Mutations in an antibody Fv against a Bacillales DUF4259 protein

The target, a DUF4259 domain-containing protein from Bacillales: MGTWGTDLWEDDFSCDVQEDWNHFMDEGMAPEKATQLILNEWLVELDDYDDDEERQPYEALLYIAVAALQLENEALQNTVKNKAIQLIDAGGDLPLWEDGDPADYEKRKKVLADFRSQLEKAKAN

The starting Fv, heavy and light variable domains: VH: EVQLVQSGAEVKKPGESLKISCKGSGYDLAYYLVGWVRQMPGKGLEWMGDILLQTDIPTYSEKFKVQVTISADKSISTAYLQWSSLKASDTAMYYCARIYVETKRRYTFYLDYWGQGTLVTVSS VL: DIVMTQTPLSLSVTPGQPASISCRSSQSLEYKYSEDKLHWYLQKPGQSPQLLIYKNSERASGVPDRFSGSGSGTDFTLKISRVEAEDVGVYYCSQNDPIQITFGQGTKVEIK

Computed backbone of the complex, before any changes:
Amino acid sequence: MGTWGTDLWEDDFSCDVQEDWNHFMDEGMAPEKATQLILNEWLVELDDYDDDEERQPYEALLYIAVAALQLENEALQNTVKNKAIQLIDAGGDLPLWEDGDPADYEKRKKVLADFRSQLEKAKAN
Amino acid sequence: EVQLVQSGAEVKKPGESLKISCKGSGYDLAYYLVGWVRQMPGKGLEWMGDILLQTDIPTYSEKFKVQVTISADKSISTAYLQWSSLKASDTAMYYCARIYVETKRRYTFYLDYWGQGTLVTVSS
Amino acid sequence: DIVMTQTPLSLSVTPGQPASISCRSSQSLEYKYSEDKLHWYLQKPGQSPQLLIYKNSERASGVPDRFSGSGSGTDFTLKISRVEAEDVGVYYCSQNDPIQITFGQGTKVEIK
């Protein structure tokens, strides 16, 4: 996974999810339907991992991205919000940062904590 | 072979609640969308909404968004359609169907396997 | 919302003769690959609907060659080259663009 910073949208994975989302929004698709289609495709890809410990950081990254996109479009769903918070609380995508610069790990940890707080306070349906 | 088996016919009174089911076999439906379609007596087909079983995330048509609840239990490959308070106008045949989705060239989706239907009759 | 209008609403056909059913959308389906969002279903008497044609022109598994679909833009057609007794029922077109699935009102095909 390529990264160029520690913020939510500074990695290839999240940007690819966002690109799919933006394509659906440009077509006039409802945010809820776009969410279904994105999760359907991406979760199938993640099931190729045999090990939950390898899969979980990417699942966290996926739900964080989807939750952020829903939030930006005033369409946050409770199931997505709760799942994203659950995955952040379980460590989020932090295992992907363990072999890099320790300063980046701490920055990412703060990014996740701040987003979690934002989700916690957000209205969801 | 994929099969969708729906719960049996229901006879209800206005104001009663109801939850009908659609159970898949032959494939793990956790990774598929399952849609609900209403057919009122003597009328055509109306898409009500669908659900991604793996995530329990539904989508609704605007007409049905506040009238029904669509939910799922992926552990038993089952989707549900639920009313909190039935009306006589809810009398209809209700079908579930698996939705095949293609996303790579622009999304398209179609209902490739259908359940046998659940007749719901609501009368006083 | 997109409205799908089918014509005719009822069709009575002599066995072995051709039949043609039109489906027109209230808005153009002129996205790239937009004809891929138009599908046809058959509901035989007393049965659930079944997929007949998907993505405008692709026959579903087990569907005979006498069924074909075509069209683009707002105008789509289902053709049966030689109607047989087993083809009786109600034919529905549908589309999935961009928000929801919409069905036509149906065309009842009978043998005379």
């Amino acid at each position: 996974m390529g990264t160029w910073g520690t913020d939510l949208w500074e990695d290839d994975f999240s940007c690819d999810v966002q690109e799919d989302w933006n394509h659906f929004m440009d077509e006039g698709m409802a945010p809820e339907k776009a969410t279904q289609l994105i999760l359907n495709e991406w979760l199938v890809e993640l099931d190729d991992y045999d090990d939950d410990e390898e899969r979980q950081p990417y699942e966290a990254l996926l739900y964080i991205a989807v939750a952020a996109l829903q939030l930006e479009n005033e369409a946050l769903q409770n199931t997505v919000k709760n799942k994203a918070i659950q995955l952040i609380d379980a460590g989020g995508d932090l295992p992907l940062w363990e072999d890099g610069d320790p300063a980046d790990y701490e920055k990412r940890k703060k990014v996740l904590a701040d987003f979690r707080s934002q989700l916690e306070k957000a209205k969801a349906n | 072979e994929v099969q969708l088996v729906q719960s049996g016919a229901e006879v209800k009174k206005p104001g009663e609640s109801l939850k009908i089911s659609c159970k898949g076999s032959g494939y793990d439906l956790a990774y598929y969308l399952v849609g609900w379609v209403r057919q009122m007596p003597g009328k055509g087909l109306e898409w009500m909404g669908d659900i991604l079983l793996q995530t329990d995330i539904p989508t609704y048509s605007e007409k049905f968004k506040v009238q029904v609840t669509i939910s799922a239990d992926k552990s038993i490959s089952t989707a549900y359609l639920q009313w909190s308070s039935l009306k006589a106008s809810d009398t209809a045949m209700y079908y579930c169907a698996r939705i095949y989705v293609e996303t790579k060239r622009r999304y398209t989706f179609y209902l490739d396997y259908w359940g046998q239907g659940t007749l719901v009759t609501v009368s006083s | 919302d997109i409205v799908m209008t089918q014509t005719p609403l009822s069709l009575s056909v002599t066995p072995g003769q051709p039949a043609s059913i039109s489906c027109r959308s209230s808005q153009s389906l002129e996205y790239k690959y937009s004809e891929d969002k138009l599908h046809w279903y058959l509901q035989k008497p007393g049965q659930s609907p079944q997929l007949l044609i998907y993505k405008n022109s692709e026959r579903a598994s087990g569907v005979p060659d006498r069924f074909s679909g075509s069209g683009s833009g707002t105008d789509f057609t289902l053709k049966i080259s030689r109607v047989e007794a087993e083809d009786v029922g109600v034919y529905y077109c549908s589309q999935n663009d961009p928000i929801q699935i919409t069905f036509g009102q149906g065309t009842k095909v009978e043998i005379k």

The site is largely helical. Heavy CDR2 lies along target Lys33 to Leu43, with several residues converging on target Gln36. Heavy CDR1 reaches target Val44 and Asp47, and heavy CDR3 covers a hydrophobic patch formed by target Phe24, Met29 and Leu37.

All structures and binding effects here are computed predictions, not measurements. Numbering is sequential along each chain and follows no antibody scheme. Each mutant is built on and compared with the template, the best design so far.

By the model's reckoning, the heavy D50H and R106Y mutant is a far weaker binder than the starting template. Heavy Asp50 forms a salt bridge with target Lys33 and a hydrogen bond to target Gln36, whereas heavy Arg106 has no stable contact. The mutant cannot be placed reliably, but losing the carboxylate is the likelier cause.

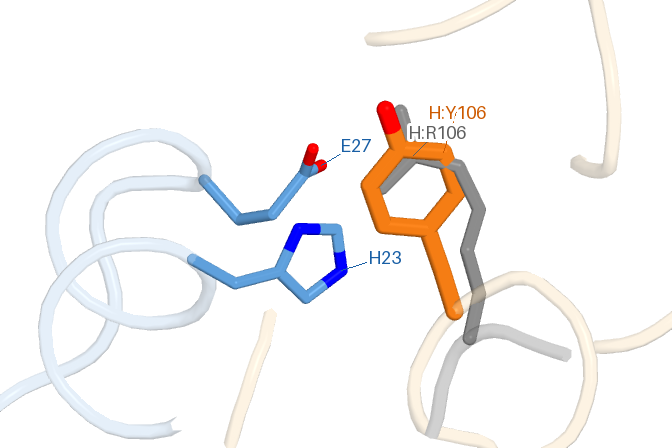
Heavy R106Y laid onto the template's pose, with the old side chain in gray, the new one in orange and target His23 and Glu27 in blue. The close-ups each come from a single predicted structure, whose polar contacts are dashed; a bond that most other predictions lack is treated as absent in the text.

Introducing heavy L33N, Q54M and T55S greatly decreases predicted affinity. In the template, heavy Leu33, Gln54 and Thr55 rest against target Gln36, Leu43 and Leu39, respectively. No dependable pose emerges for the mutant. Asparagine and serine both offer less nonpolar surface than the residues they replace, which may loosen the fit along the helix.

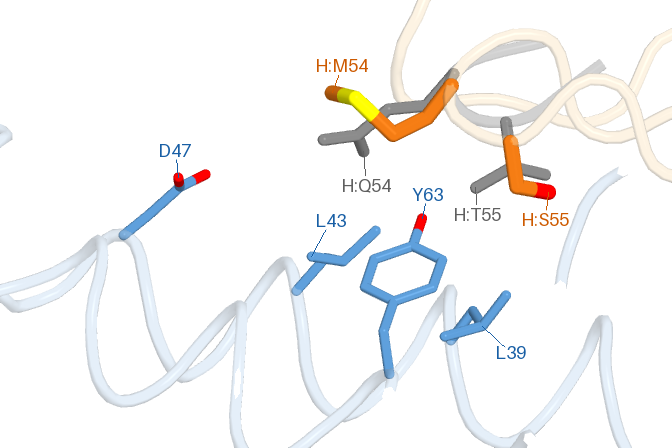
Heavy T55S and Q54M with target Leu39, Leu43, Asp47 and Tyr63.

With heavy T55F and R106W, the Fv is expected to bind the target less readily. Heavy Phe55 trades threonine's contact with target Leu39 for target Leu43 and Tyr63, and heavy Ile57 gains packing against target Gln36. Heavy Trp106, like the arginine, finds no lasting partner. The added contacts bring no benefit, perhaps because a ring is an awkward fit at heavy position 55.

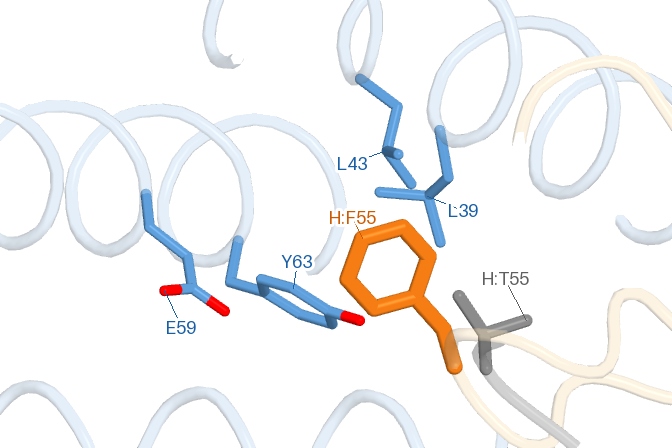
Heavy T55F with target Leu39, Leu43, Glu59 and Tyr63.

Put simply, heavy Y31R, T59I and V101E make the modelled Fv stick far less tightly. In the template, heavy Tyr31 lies against target Val44 and hydrogen-bonds to target Asp47, heavy Thr59 meets target Lys33 and hydrogen-bonds to target Gln36, and heavy Val101 touches target Leu37. The mutant's placement is uncertain. Isoleucine lacks threonine's hydroxyl and glutamate would put a charge beside a leucine, so more than one mutation may hurt.

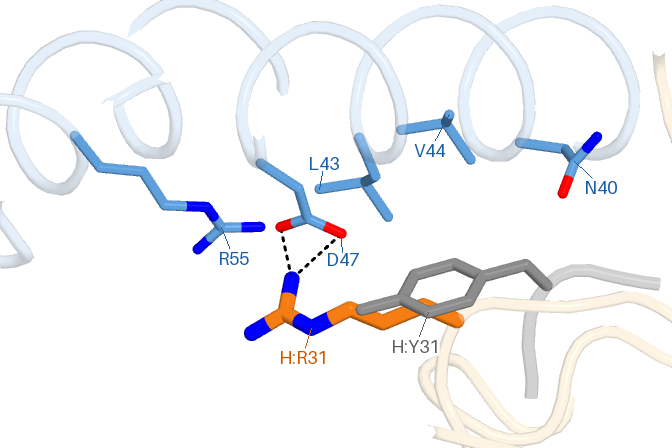
Heavy Y31R with target Asn40, Leu43, Val44, Asp47 and Arg55.

For the heavy L52I and Y107K mutant, computed binding is far worse, with no trustworthy pose. Heavy Leu52 normally sits against target Gln36, Leu39 and Asn40, while heavy Tyr107 covers target Phe24, Met29 and Leu37. Lysine is probably a poor substitute for a ring on that greasy patch, and isoleucine's different branching may also disturb the fit.

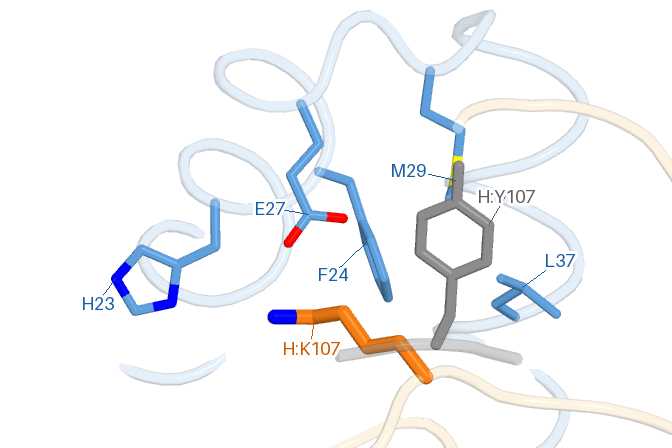
Heavy Y107K with target His23, Phe24, Glu27, Met29 and Leu37.

The heavy Y31L and T55L mutant shows poorer predicted binding. Heavy Leu31 keeps target Val44 but loses tyrosine's packing and hydrogen bond with target Asp47. Heavy Leu55 still meets target Leu39, and heavy Thr103 picks up target Glu41. Either the lost contact or the extra bulk at heavy position 55 could be responsible.

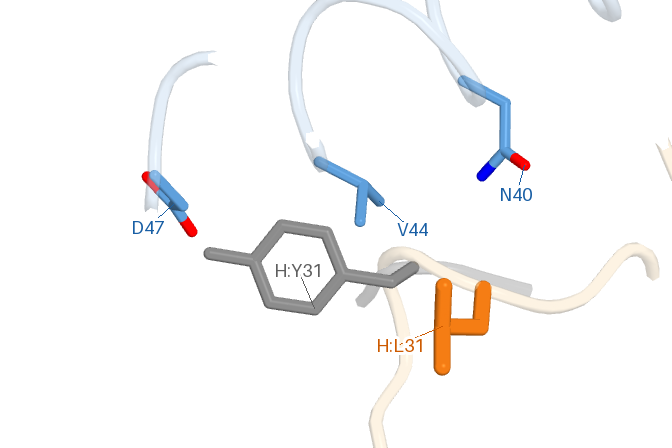
Heavy Y31L with target Asn40, Val44 and Asp47.

By the model's reckoning, the mutant carrying heavy T55V and light I99V is a stronger binder, and it becomes the template. Where heavy Thr55 packs against target Leu39, valine only grazes target Leu39, Leu43, Tyr63 and Thr79, and heavy Gln54 eases off target Leu43. Light Ile99 merely brushes target Gly28 and Ala30, whereas light Val99 settles against target Met29. The gain may come from that new packing, or from swapping threonine's hydroxyl for a methyl in mostly nonpolar surroundings.

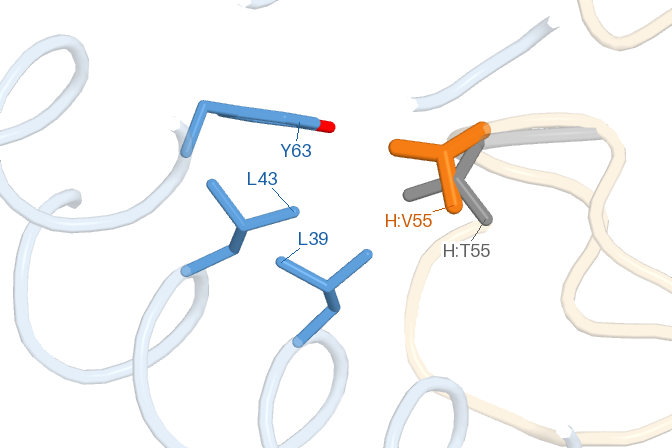
Heavy T55V with target Leu39, Leu43 and Tyr63.

Introducing heavy Y32H, I51T and K104R into the new template decreases its predicted affinity. In this template heavy Lys104 forms salt bridges with target Glu41 and Glu45; arginine keeps the charge yet only packs against target Glu41. Heavy positions 32 and 51 keep their glancing contacts with target Asn40 and Gln36, respectively. The lost bridges are a plausible cause, though the other mutations could weaken the loops' support.

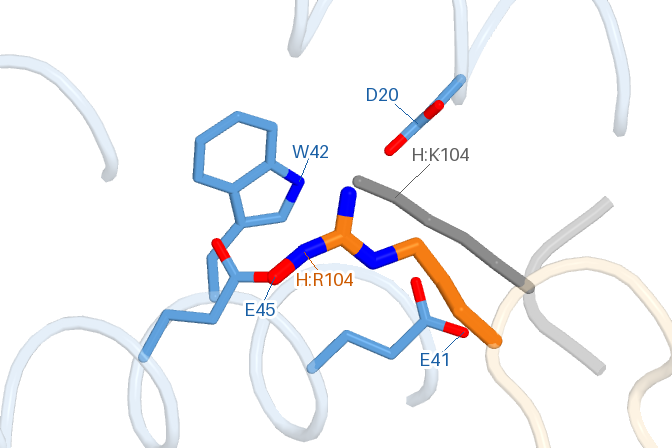
Heavy K104R with target Asp20, Glu41, Trp42 and Glu45.

Given heavy I57E and K104H, the Fv is predicted to bind far less readily. Heavy Glu57 keeps the backbone hydrogen bond to target Gln36 and adds a hydrogen bond to target Thr79, but gives up isoleucine's packing against target Thr35 and Gln36. Heavy His104 loses hold of target Glu41 and Glu45, and heavy Tyr31 leaves target Val44. New contacts elsewhere, including a salt bridge from light Lys37 to target Glu27, apparently cannot compensate.

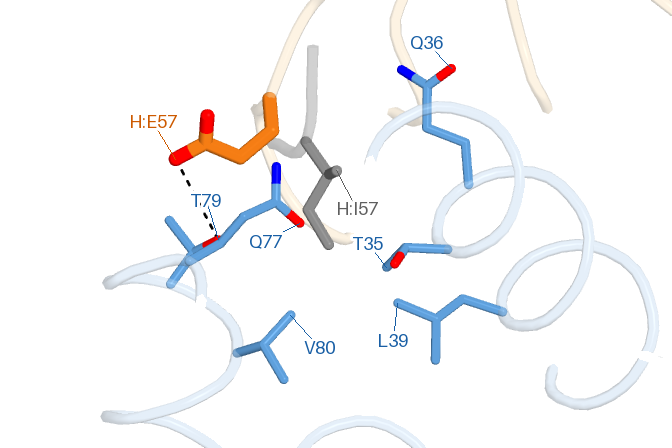
Heavy I57E with target Thr35, Gln36, Leu39, Gln77, Thr79 and Val80.

Put simply, heavy D28N and Y31H leave the modelled Fv sticking about as tightly as before, and the template stays. Heavy position 28 has no settled contact either way. Heavy His31 keeps target Val44 but loses target Asp47, suggesting that tyrosine's hydrogen bond there is dispensable.

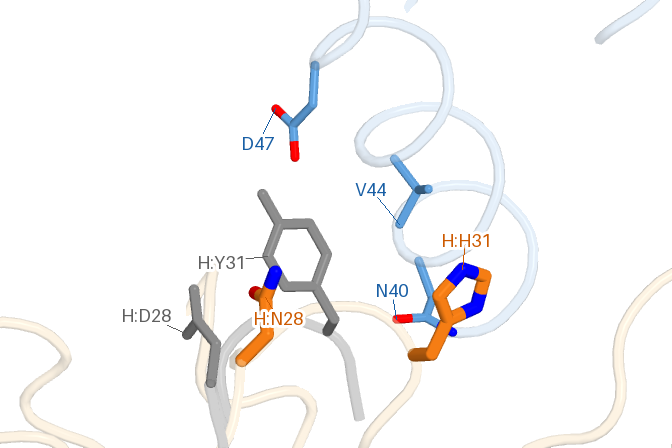
Heavy Y31H and D28N with target Asn40, Val44 and Asp47.

For the heavy Y31H and R105G mutant, predicted binding is about the same, and neither mutation is kept. This time heavy His31 both touches target Val44 and hydrogen-bonds to target Asp47. Glycine removes heavy Arg105's salt bridges to target Glu19 and Asp20, along with its packing and backbone hydrogen bond to target His23. Those contacts may be worth little, or may be offset as heavy Gln54, heavy Thr103 and light Tyr31 engage target Leu43, Glu41 and Glu27, respectively.

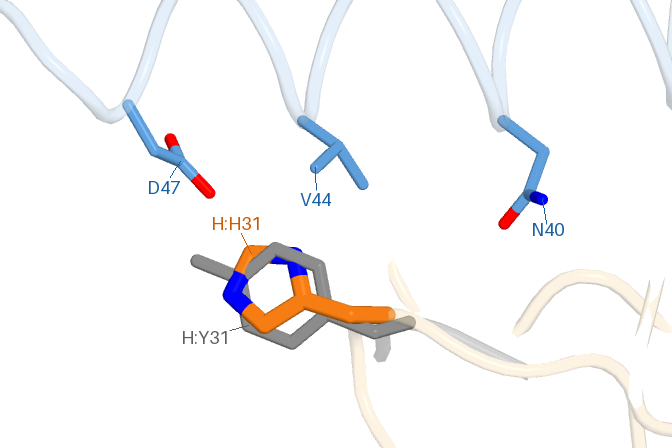
Heavy Y31H with target Asn40, Val44 and Asp47.

The heavy D50E, V55S and Y107F mutant shows much poorer computed binding and has no reliable pose. Each mutation looks modest, but glutamate's extra length may spoil heavy Asp50's fit to target Lys33 and Gln36. Serine also puts a polar group near target Leu39 and Leu43, while phenylalanine keeps the ring that covers the hydrophobic patch but drops its hydroxyl. Their effects cannot be separated.

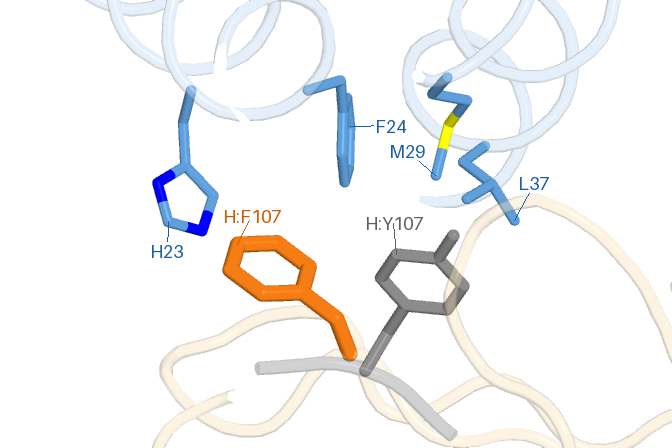
Heavy Y107F with target His23, Phe24, Met29 and Leu37.

By the model's reckoning, the heavy V55F, P58S and R105N mutant is a weaker binder than the template. Heavy Phe55 presses against target Leu39, Leu43 and Tyr63, and heavy Ser58 skims the target much as proline does. Heavy Asn105 loses arginine's contacts, while heavy Arg106 gains a salt bridge to target Glu27. Since glycine appears tolerable at heavy position 105, suspicion falls more on the bulky ring or the loss of proline's rigidity.

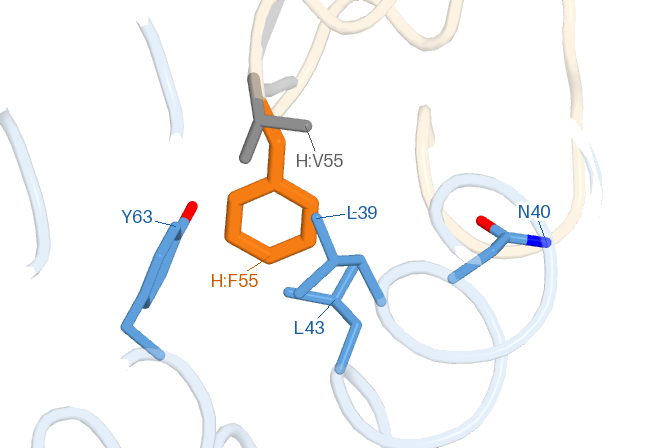
Heavy V55F with target Leu39, Asn40, Leu43 and Tyr63.

Introducing heavy L33F, Q54K and I57T sharply decreases predicted affinity. Heavy Phe33 adds target Leu37 to its contact with target Gln36, and heavy Lys54 packs against target Leu43 and forms a salt bridge with target Asp47. However, heavy Thr57 keeps only its backbone hydrogen bond, losing the packing against target Thr35, Gln36 and Thr79, and heavy Leu52 comes away from target Gln36 and Leu39. This central packing seems to matter more than the gains around it.

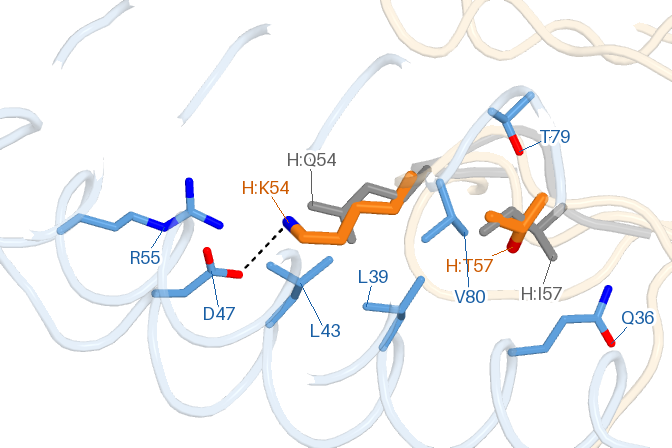
Heavy I57T and Q54K with target Gln36, Leu39, Leu43, Asp47 and Thr79.

With heavy L52H, heavy I57N and light V99T, the Fv is expected to bind far less readily. The mutant cannot be positioned with confidence, so its contacts are unknown. Each mutation makes a hydrophobic side chain polar, which probably undermines the heavy chain's packing around target Gln36 and the light chain's against target Met29.

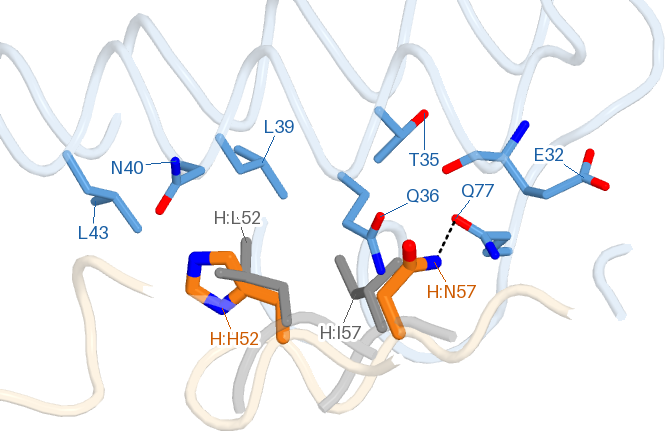
Heavy I57N and L52H with target Thr35, Gln36, Leu39, Asn40 and Gln77.

Put simply, heavy D50N and light P98H make the Fv stick far less tightly in the prediction, leaving its pose unresolved. Asparagine is about the size of heavy Asp50 but cannot form its salt bridge with target Lys33. Light Pro98 only grazes target Glu27, though a larger histidine could crowd that edge.

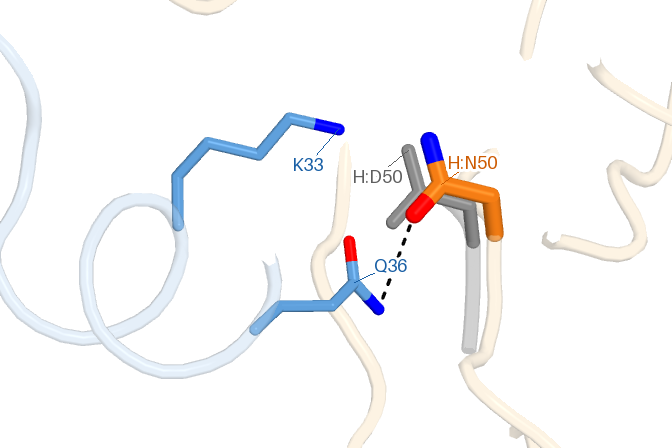
Heavy D50N with target Lys33 and Gln36.

For the light Y31F, D36P and P98G mutant, predicted binding is better, and it becomes the template. In place of proline's faint contact with target Glu27, light Gly98 forms a backbone-to-backbone hydrogen bond with target Ala30. Heavy Asp56 and Pro58 also gain backbone hydrogen bonds to target Thr79 and Gln77, respectively. Glycine's flexibility and free amide may let the loops meet. Light positions 31 and 36 have no stable target contact before or after, but could contribute indirectly.

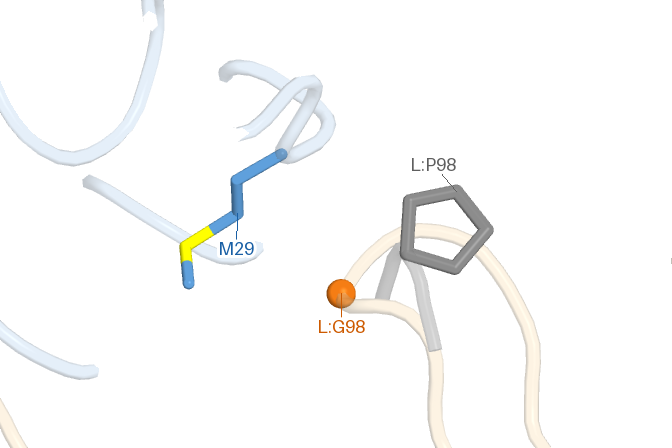
Light P98G beside target Met29, with the previous template laid onto the new pose.

The best design overall carries heavy T55V and light Y31F, D36P, P98G and I99V, and is predicted to bind far better than the starting Fv, through a confidently modelled interface. Its sequence: VH: EVQLVQSGAEVKKPGESLKISCKGSGYDLAYYLVGWVRQMPGKGLEWMGDILLQVDIPTYSEKFKVQVTISADKSISTAYLQWSSLKASDTAMYYCARIYVETKRRYTFYLDYWGQGTLVTVSS VL: DIVMTQTPLSLSVTPGQPASISCRSSQSLEFKYSEPKLHWYLQKPGQSPQLLIYKNSERASGVPDRFSGSGSGTDFTLKISRVEAEDVGVYYCSQNDGVQITFGQGTKVEIK

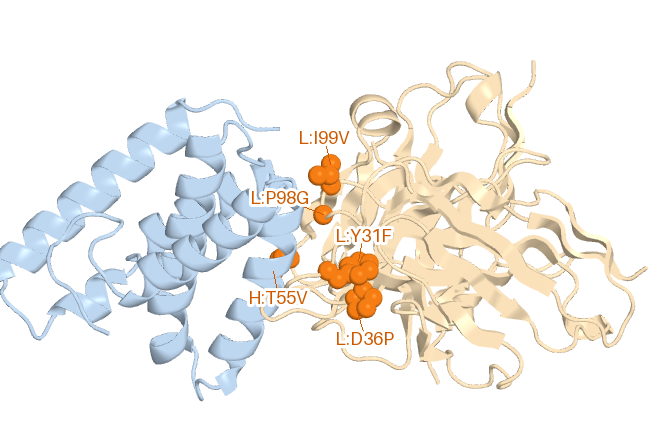
The final complex, with the target in pale blue, the Fv in pale orange and side chains that differ from the start as orange spheres.

The predictions favor a hydrophobic grip around target Gln36 and Leu39, supplied by heavy Leu52 and Ile57 and flanked by heavy Leu33 and Thr59. Beside it, they favor the short acid heavy Asp50, paired with target Lys33 and Gln36. Aromatic rings cover the neighboring surface: in the final design heavy Tyr107 lies on target Phe24, Met29 and Leu37 and hydrogen-bonds to target Glu27, while heavy Phe109 meets target Lys33 and Leu37. Compact residues suit the edges, with valine at heavy position 55 and light Gly98 and Val99 against target Ala30. Lysine appears preferable at heavy position 104, near target Glu41, although its salt bridges do not persist in the final model. Heavy position 31 accepts tyrosine or histidine against target Val44, and heavy Arg105 looks replaceable.

The predictions disfavor polar or charged residues at heavy positions 52 and 57, replacements for heavy Asp50 or Tyr107 even when conservative, and serine or bulky side chains at heavy position 55. Because every mutant combines mutations, these preferences are inferences. Taken together, they favor preserving the central packing over trading it for salt bridges at the rim.